The target was a DUF2203 domain-containing protein from Verrucomicrobiota. Its site was a largely helical surface mixing nonpolar and polar side chains, bordered by loops and a short strand. The minibinder lay against it with two helices.

Target sequence: MMPNRFSKHYTLAEARAMMPQVREWLERMNQMRHEYAEVSRRVDNMMDAQSDVGGSSVNHSIKLLSDIQGVLGEFKKHEIQVKDADRGLVDFPSRRGSREVFLCWEQSEDDIAHWHELDAGYDCREPL

Starting binder: QTLIDRKFETLKKIIKILAEIADELNKQGGNSPEGRATLKEIMETQDIVLKAILEIPANKGKQ

Computed backbone of the complex, before any changes:
Amino acid sequence: MMPNRFSKHYTLAEARAMMPQVREWLERMNQMRHEYAEVSRRVDNMMDAQSDVGGSSVNHSIKLLSDIQGVLGEFKKHEIQVKDADRGLVDFPSRRGSREVFLCWEQSEDDIAHWHELDAGYDCREPL
Amino acid sequence: QTLIDRKFETLKKIIKILAEIADELNKQGGNSPEGRATLKEIMETQDIVLKAILEIPANKGKQ
Repeated sequence: MMPNRFSKHYTLAEARAMMPQVREWLERMNQMRHEYAEVSRRVDNMMDAQSDVGGSSVNHSIKLLSDIQGVLGEFKKHEIQVKDADRGLVDFPSRRGSREVFLCWEQSEDDIAHWHELDAGYDCREPL
Repeated sequence: QTLIDRKFETLKKIIKILAEIADELNKQGGNSPEGRATLKEIMETQDIVLKAILEIPANKGKQ
């Protein structure tokens, strides 16, 4: 048997069953990244205006970093690859015959409908 | 143990250290020149950490 890069391999059905959780994780992460950018702008504005910069805003941004890392930790535990967080592009390790491949999904898509080779990317994906 | 696991744990420790520095900054009150410089460094470091965190699950693979 050829050595595998991943310890978990999703069937299409298993990957589709994960989609509600993946959508929730991506939504939470995207909201926290947006809020982080907003807090960062507030801190910059306070510094530029020579205003008293409250430490609670800084603590909030650090908490957001910690929480973002927590969500990415969940993807890591499940061996789901987040290839582009802005686009919501994720890959699930899977098999096609004896080869490891990725089942590929982008957040704009209703369901998982494509695959590609491990060493390929989004532009090379094929319909299921 | 992979390099990915080590990066993840290292970044977690860095976030903890940033929180400790921010807590000390909060105790000082007011905005001294040193406090503002420290705040700027914290914010710049946070941006680097966020970028690094977002890279970890991708295994640096193709998009």

All structures and binding effects here were computed, and would need experiments to confirm them. Each mutant was built on the working design, the best so far, initially the starting binder.

## Mutant 1: L54→V

The model suggested that L54→V left affinity about where it was. In the binder's second helix, valine rested against target R33 as leucine had, so the shorter side chain apparently sufficed.

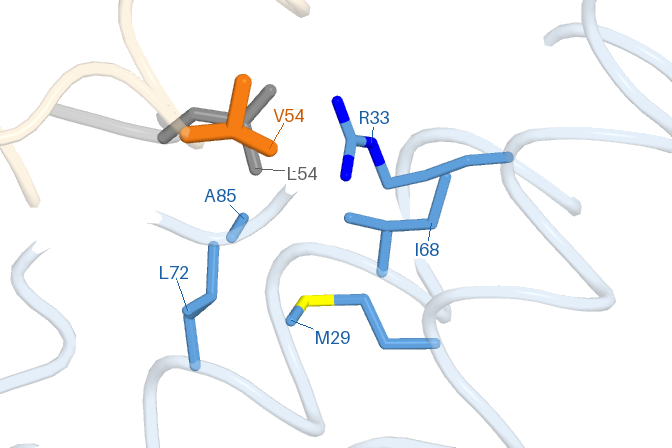
L54→V near target R33 and L72, with the old side chain gray, the new one orange and target residues blue. Each close-up shows one of several predicted models, with close polar atoms joined by dashes; the text goes by what most predictions agree on, which may be fewer bonds.

## Mutant 2: L54→Y + P57→H

Model output for L54→Y + P57→H indicated impaired binding. Tyrosine added a hydrogen bond to target R33 and reached target L72 and A85, while histidine kept proline's contact with target V82 and added L72. Extra contacts thus brought no benefit, and neither swap could be blamed alone.

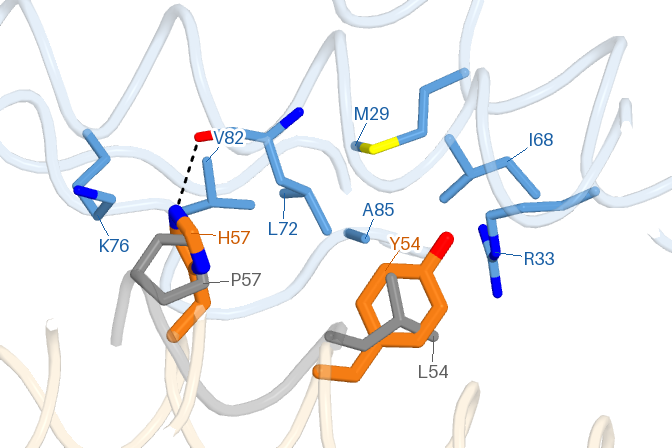
L54→Y + P57→H beside target R33, L72, V82 and A85.

## Mutant 3: M43→Q

With M43→Q, the predicted interaction was essentially unaffected. The second-helix methionine had touched target S40 and V43. Glutamine kept the latter contact and hydrogen-bonded to target D44 and the S40 backbone, perhaps just repaying the cost of shedding water from its amide.

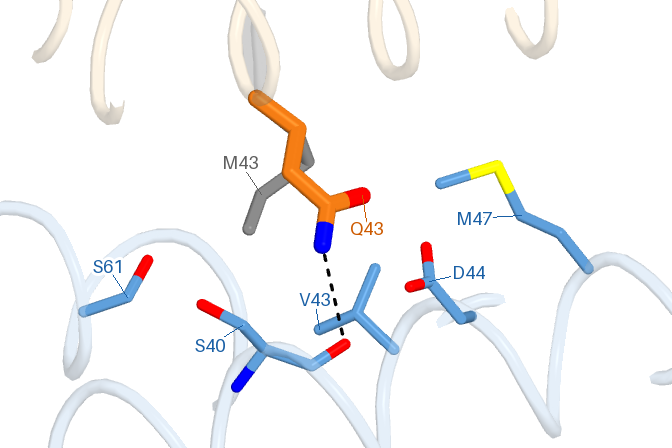
M43→Q among target S40, V43 and D44.

## Mutant 4: A58→R

Judged against the working design, A58→R conferred no clear change in computed binding. Late in the second helix, arginine retained alanine's contact with target K83 and bonded to its backbone. Binder Q63 lost its own hydrogen bond there, possibly an even trade.

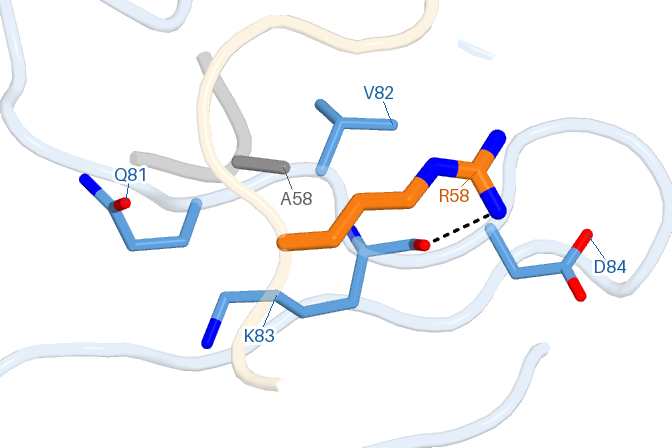
A58→R alongside target Q81, V82, K83 and D84.

## Mutant 5: I4→V + L11→F

The model put affinity after I4→V + L11→F at about its previous level. Both first-helix positions were peripheral: valine settled against target K76, which isoleucine had only grazed, while phenylalanine, like leucine, merely brushed target Q69.

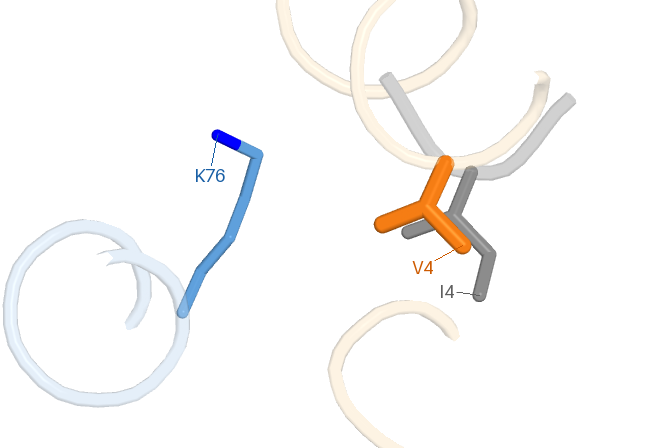
I4→V next to target K76.

## Mutant 6: G30→P + K60→Q

For G30→P + K60→Q, the model reported improved binding. Neither original loop residue had held a lasting contact. Proline now lay against target V53 and may have stiffened the loop between the binder's helices. In the tail, glutamine met target K76, E79 and Q81, hydrogen-bonded to the target I80 backbone, and used its own backbone to bond with target Q81. Either swap or both could have supplied the gain, and this mutant became the working design.

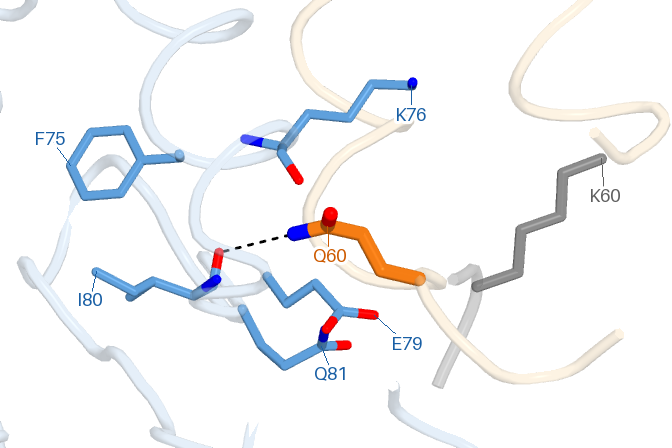
K60→Q near target K76, E79, I80 and Q81, with the old binder overlaid on the new pose.

## Mutant 7: R36→K

The modelled interaction with the R36→K mutant was little affected. In the second helix, arginine had hydrogen-bonded to the backbone of target Q50 and S51, whereas lysine bonded to that of target M47. Either positive side chain could apparently find a backbone partner.

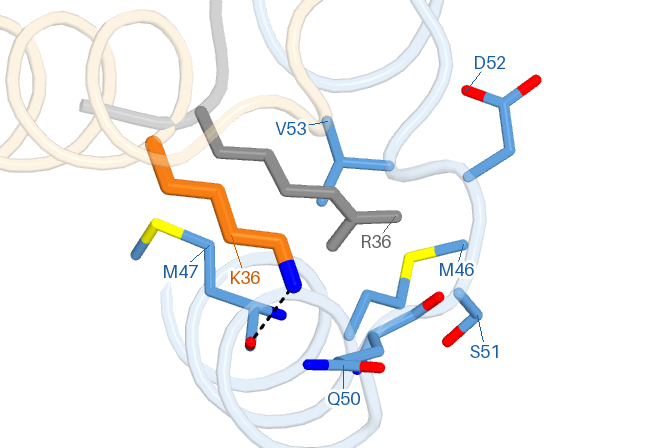
R36→K by target M47, Q50 and S51.

## Mutant 8: L50→S + I56→Q

Relative to the working design, L50→S + I56→Q diminished predicted binding. Leucine had nestled among target Y36, L65 and I68, but the small, polar serine reached only the tyrosine. Binder position 56, further along the second helix, made only glancing contact before and after. Lost nonpolar packing at position 50 was therefore the likelier cause, though it was not isolated.

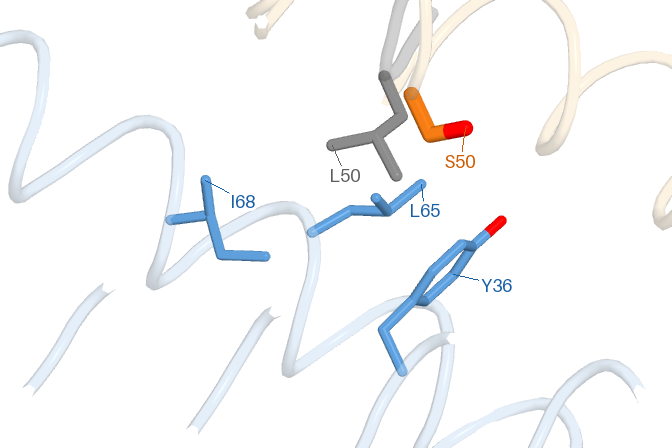
L50→S facing target Y36, L65 and I68.

## Mutant 9: K12→L + I15→L

The model suggested that K12→L + I15→L left affinity far lower than before. In the first helix, position 12 lost its charge but still touched target Q69. Position 15 kept target L65 and S66 but lost Q69, and binder Q46 lost its hydrogen bond to the target I62 backbone. These modest changes did not readily explain so large a drop.

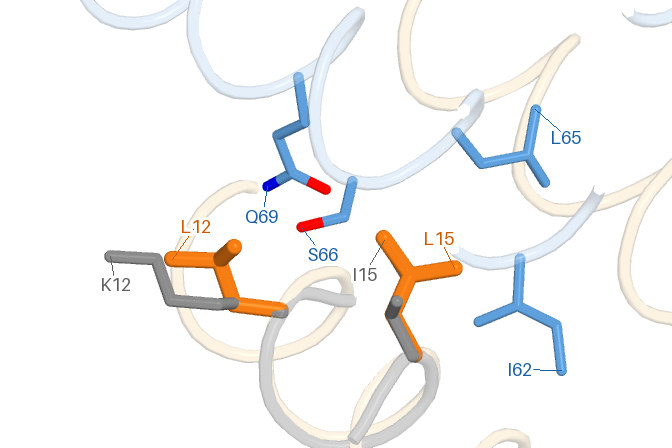
K12→L + I15→L opposite target I62, L65, S66 and Q69.

## Mutant 10: Q60→M

Model output for Q60→M showed practically unaltered binding. Methionine replaced the hydrogen bond to target I80 with packing and preserved the contacts with target K76, E79 and Q81. The side-chain amide therefore seemed dispensable.

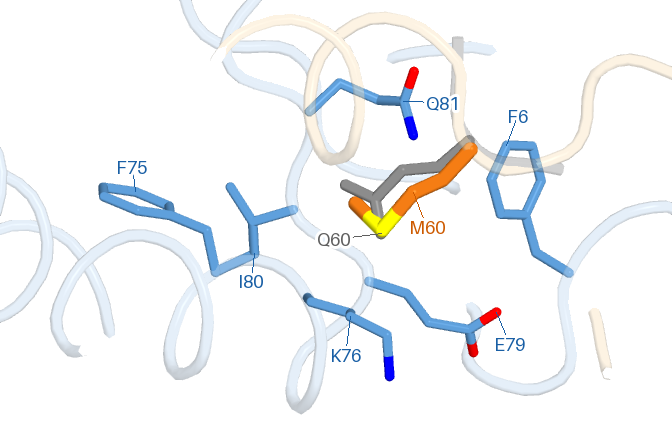
Q60→M amid target K76, E79, I80 and Q81.

## Mutant 11: G61→S

The computed interaction was much the same with G61→S. The tail glycine's backbone had hydrogen-bonded to target R5, while serine leaned on target K83 instead. Neither arrangement appeared preferred.

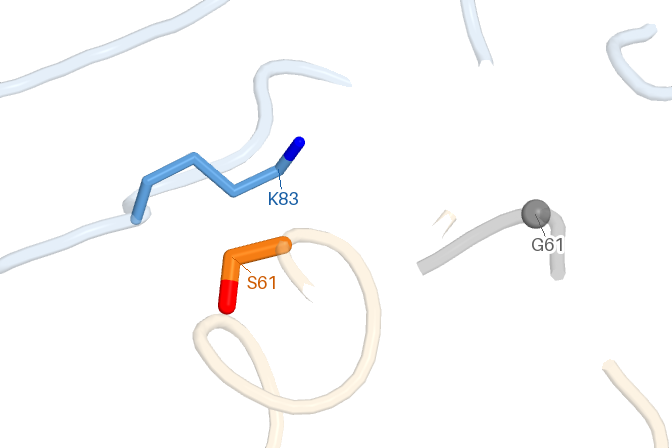
G61→S near target K83, with the old binder overlaid on the new pose.

## Mutant 12: P57→V

Judged against the working design, P57→V conferred improved predicted binding. Valine kept proline's contacts with target L72 and V82, including the backbone-to-backbone hydrogen bond with the latter, and also reached target F75. Its branched side chain plausibly filled this nonpolar patch better. The swap joined G30→P + K60→Q in the working design.

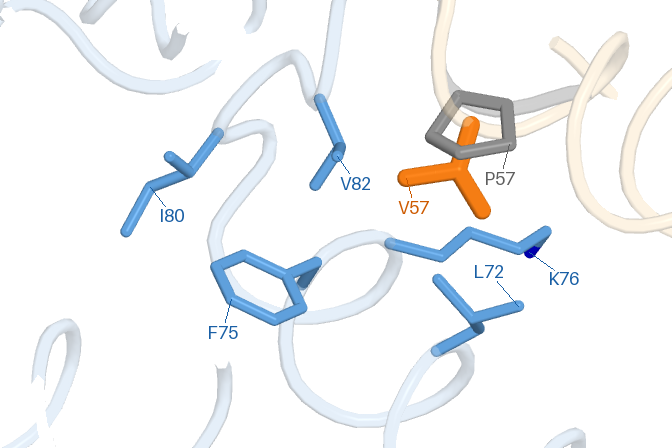
P57→V against target L72, F75 and V82.

## Mutant 13: I15→A

According to the model, I15→A lowered affinity. Isoleucine had spanned target L65, S66 and Q69, whereas alanine's methyl group scarcely reached that helix. Binder F8 also lost its hold on target Q69, suggesting that isoleucine supported neighboring contacts as well as its own.

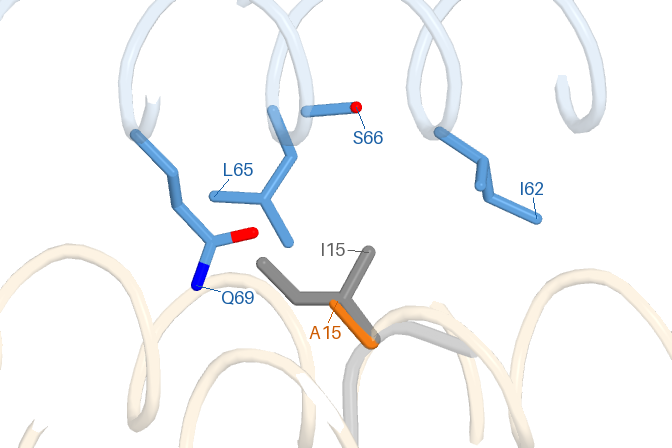
I15→A across from target I62, L65, S66 and Q69.

## Mutant 14: F8→I + L39→A

For F8→I + L39→A, the model returned impaired binding. The first-helix phenylalanine had covered target Q69, G73 and K76, but isoleucine only skimmed Q69. The second-helix leucine had touched target V43, M47, V53 and V58, of which alanine retained only V53. Both swaps removed packing, so either could have contributed.

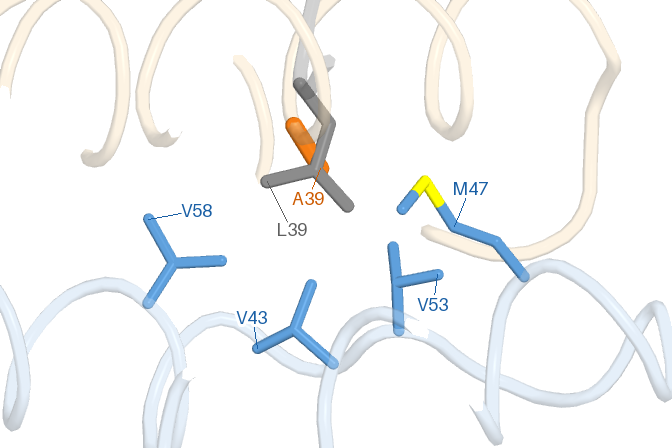
L39→A among target V43, M47, V53 and V58.

## Mutant 15: P30→L + R36→F

The predicted interaction with the P30→L + R36→F mutant hardly changed. Leucine kept proline's contact with target V53 but not G54. Phenylalanine gave up arginine's hydrogen bonds and lay against target M47 and Q50, so packing may have compensated for them.

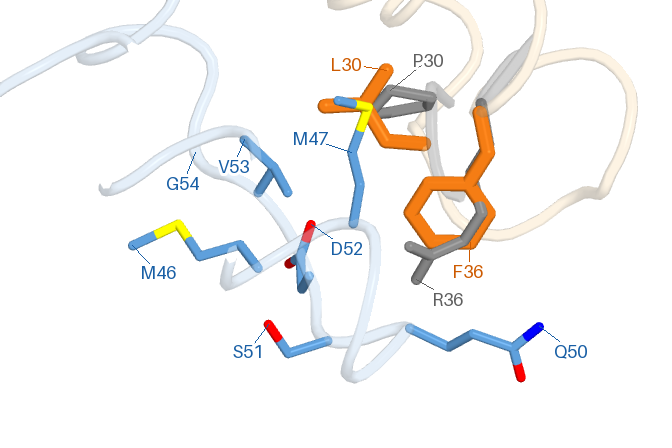
P30→L + R36→F around target M47, Q50, V53 and G54.

## Mutant 16: F8→D + L54→F

Compared with the working design, F8→D + L54→F weakened computed binding. Aspartate hydrogen-bonded to target Q69 but lacked the ring's packing against target Q69 and G73. At binder position 54, where leucine had touched only target L72, phenylalanine added target M29, R33, I68 and A85. Losing F8 was a plausible cause, but both mutants with an aromatic residue at 54 fared worse, so that bulk was also suspect.

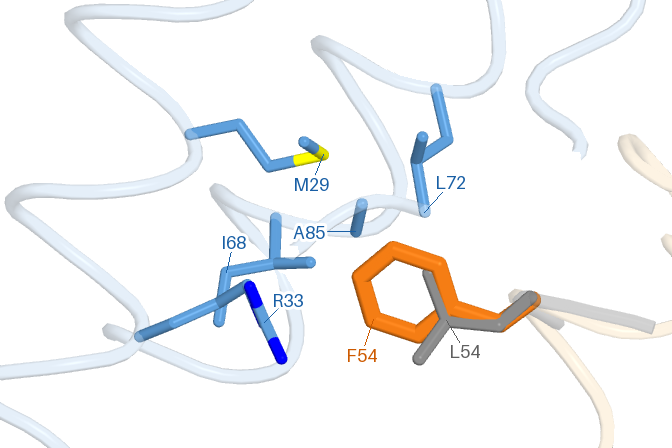
L54→F amid target M29, R33, I68, L72 and A85.

## Mutant 17: I53→L

The model suggested that I53→L left affinity roughly unchanged. This second-helix position kept target Q69 but released L72, which binder F8 picked up, perhaps offsetting the loss.

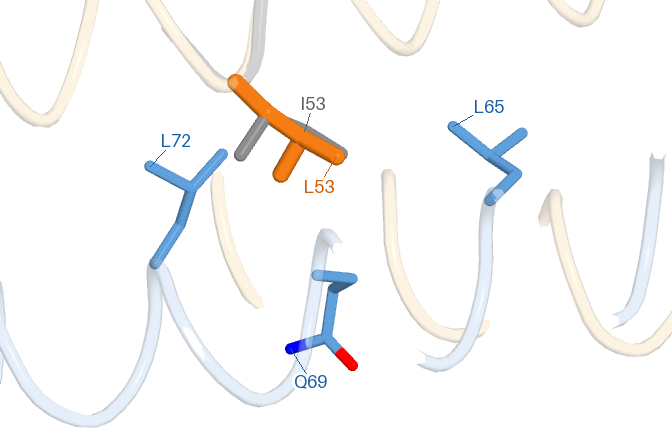
I53→L beside target L65, Q69 and L72.

## Mutant 18: Q46→I

Model output for Q46→I indicated essentially unaltered binding. Midway along the second helix, isoleucine could not reproduce glutamine's hydrogen bonds to target S61 and I62, yet still touched both, along with target Y36 and L65. Filling the space seemed to be enough.

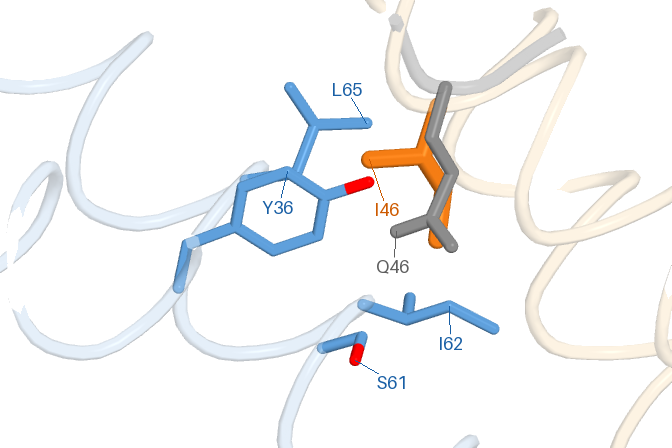
Q46→I among target Y36, S61, I62 and L65.

## What the predictions favored

The best design was mutant 12, carrying G30→P + P57→V + K60→Q, with predicted binding far better than that of the starting binder.

Final binder: QTLIDRKFETLKKIIKILAEIADELNKQGPNSPEGRATLKEIMETQDIVLKAILEIVANQGKQ

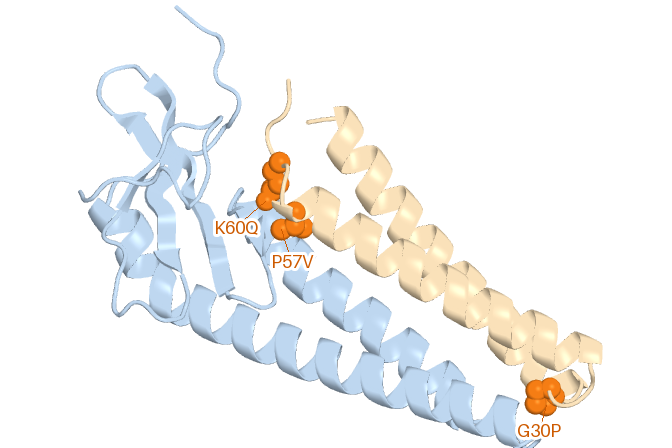
The final complex, with the target pale blue, the binder pale orange and side chains differing from the start as orange spheres.

The predictions favored well-fitted nonpolar side chains along both binder helices. Single swaps gave the clearest evidence: isoleucine at 15 against target L65, S66 and Q69, and valine at 57 against target L72, F75 and V82. Paired swaps less directly supported keeping binder F8, K12, L39 and L50. They also favored loop side chains that reached the target, with proline at 30 and glutamine at 60, where methionine did about as well.

Binder positions 36, 43 and 46 accepted either polar or nonpolar residues, and extra hydrogen bonds alone promised no gain. The changes to avoid were shrinking the nonpolar anchors or making them polar, and the K12→L + I15→L pair. Aromatic residues at 54 and histidine at 57 also warranted caution, although each was tested only alongside another swap.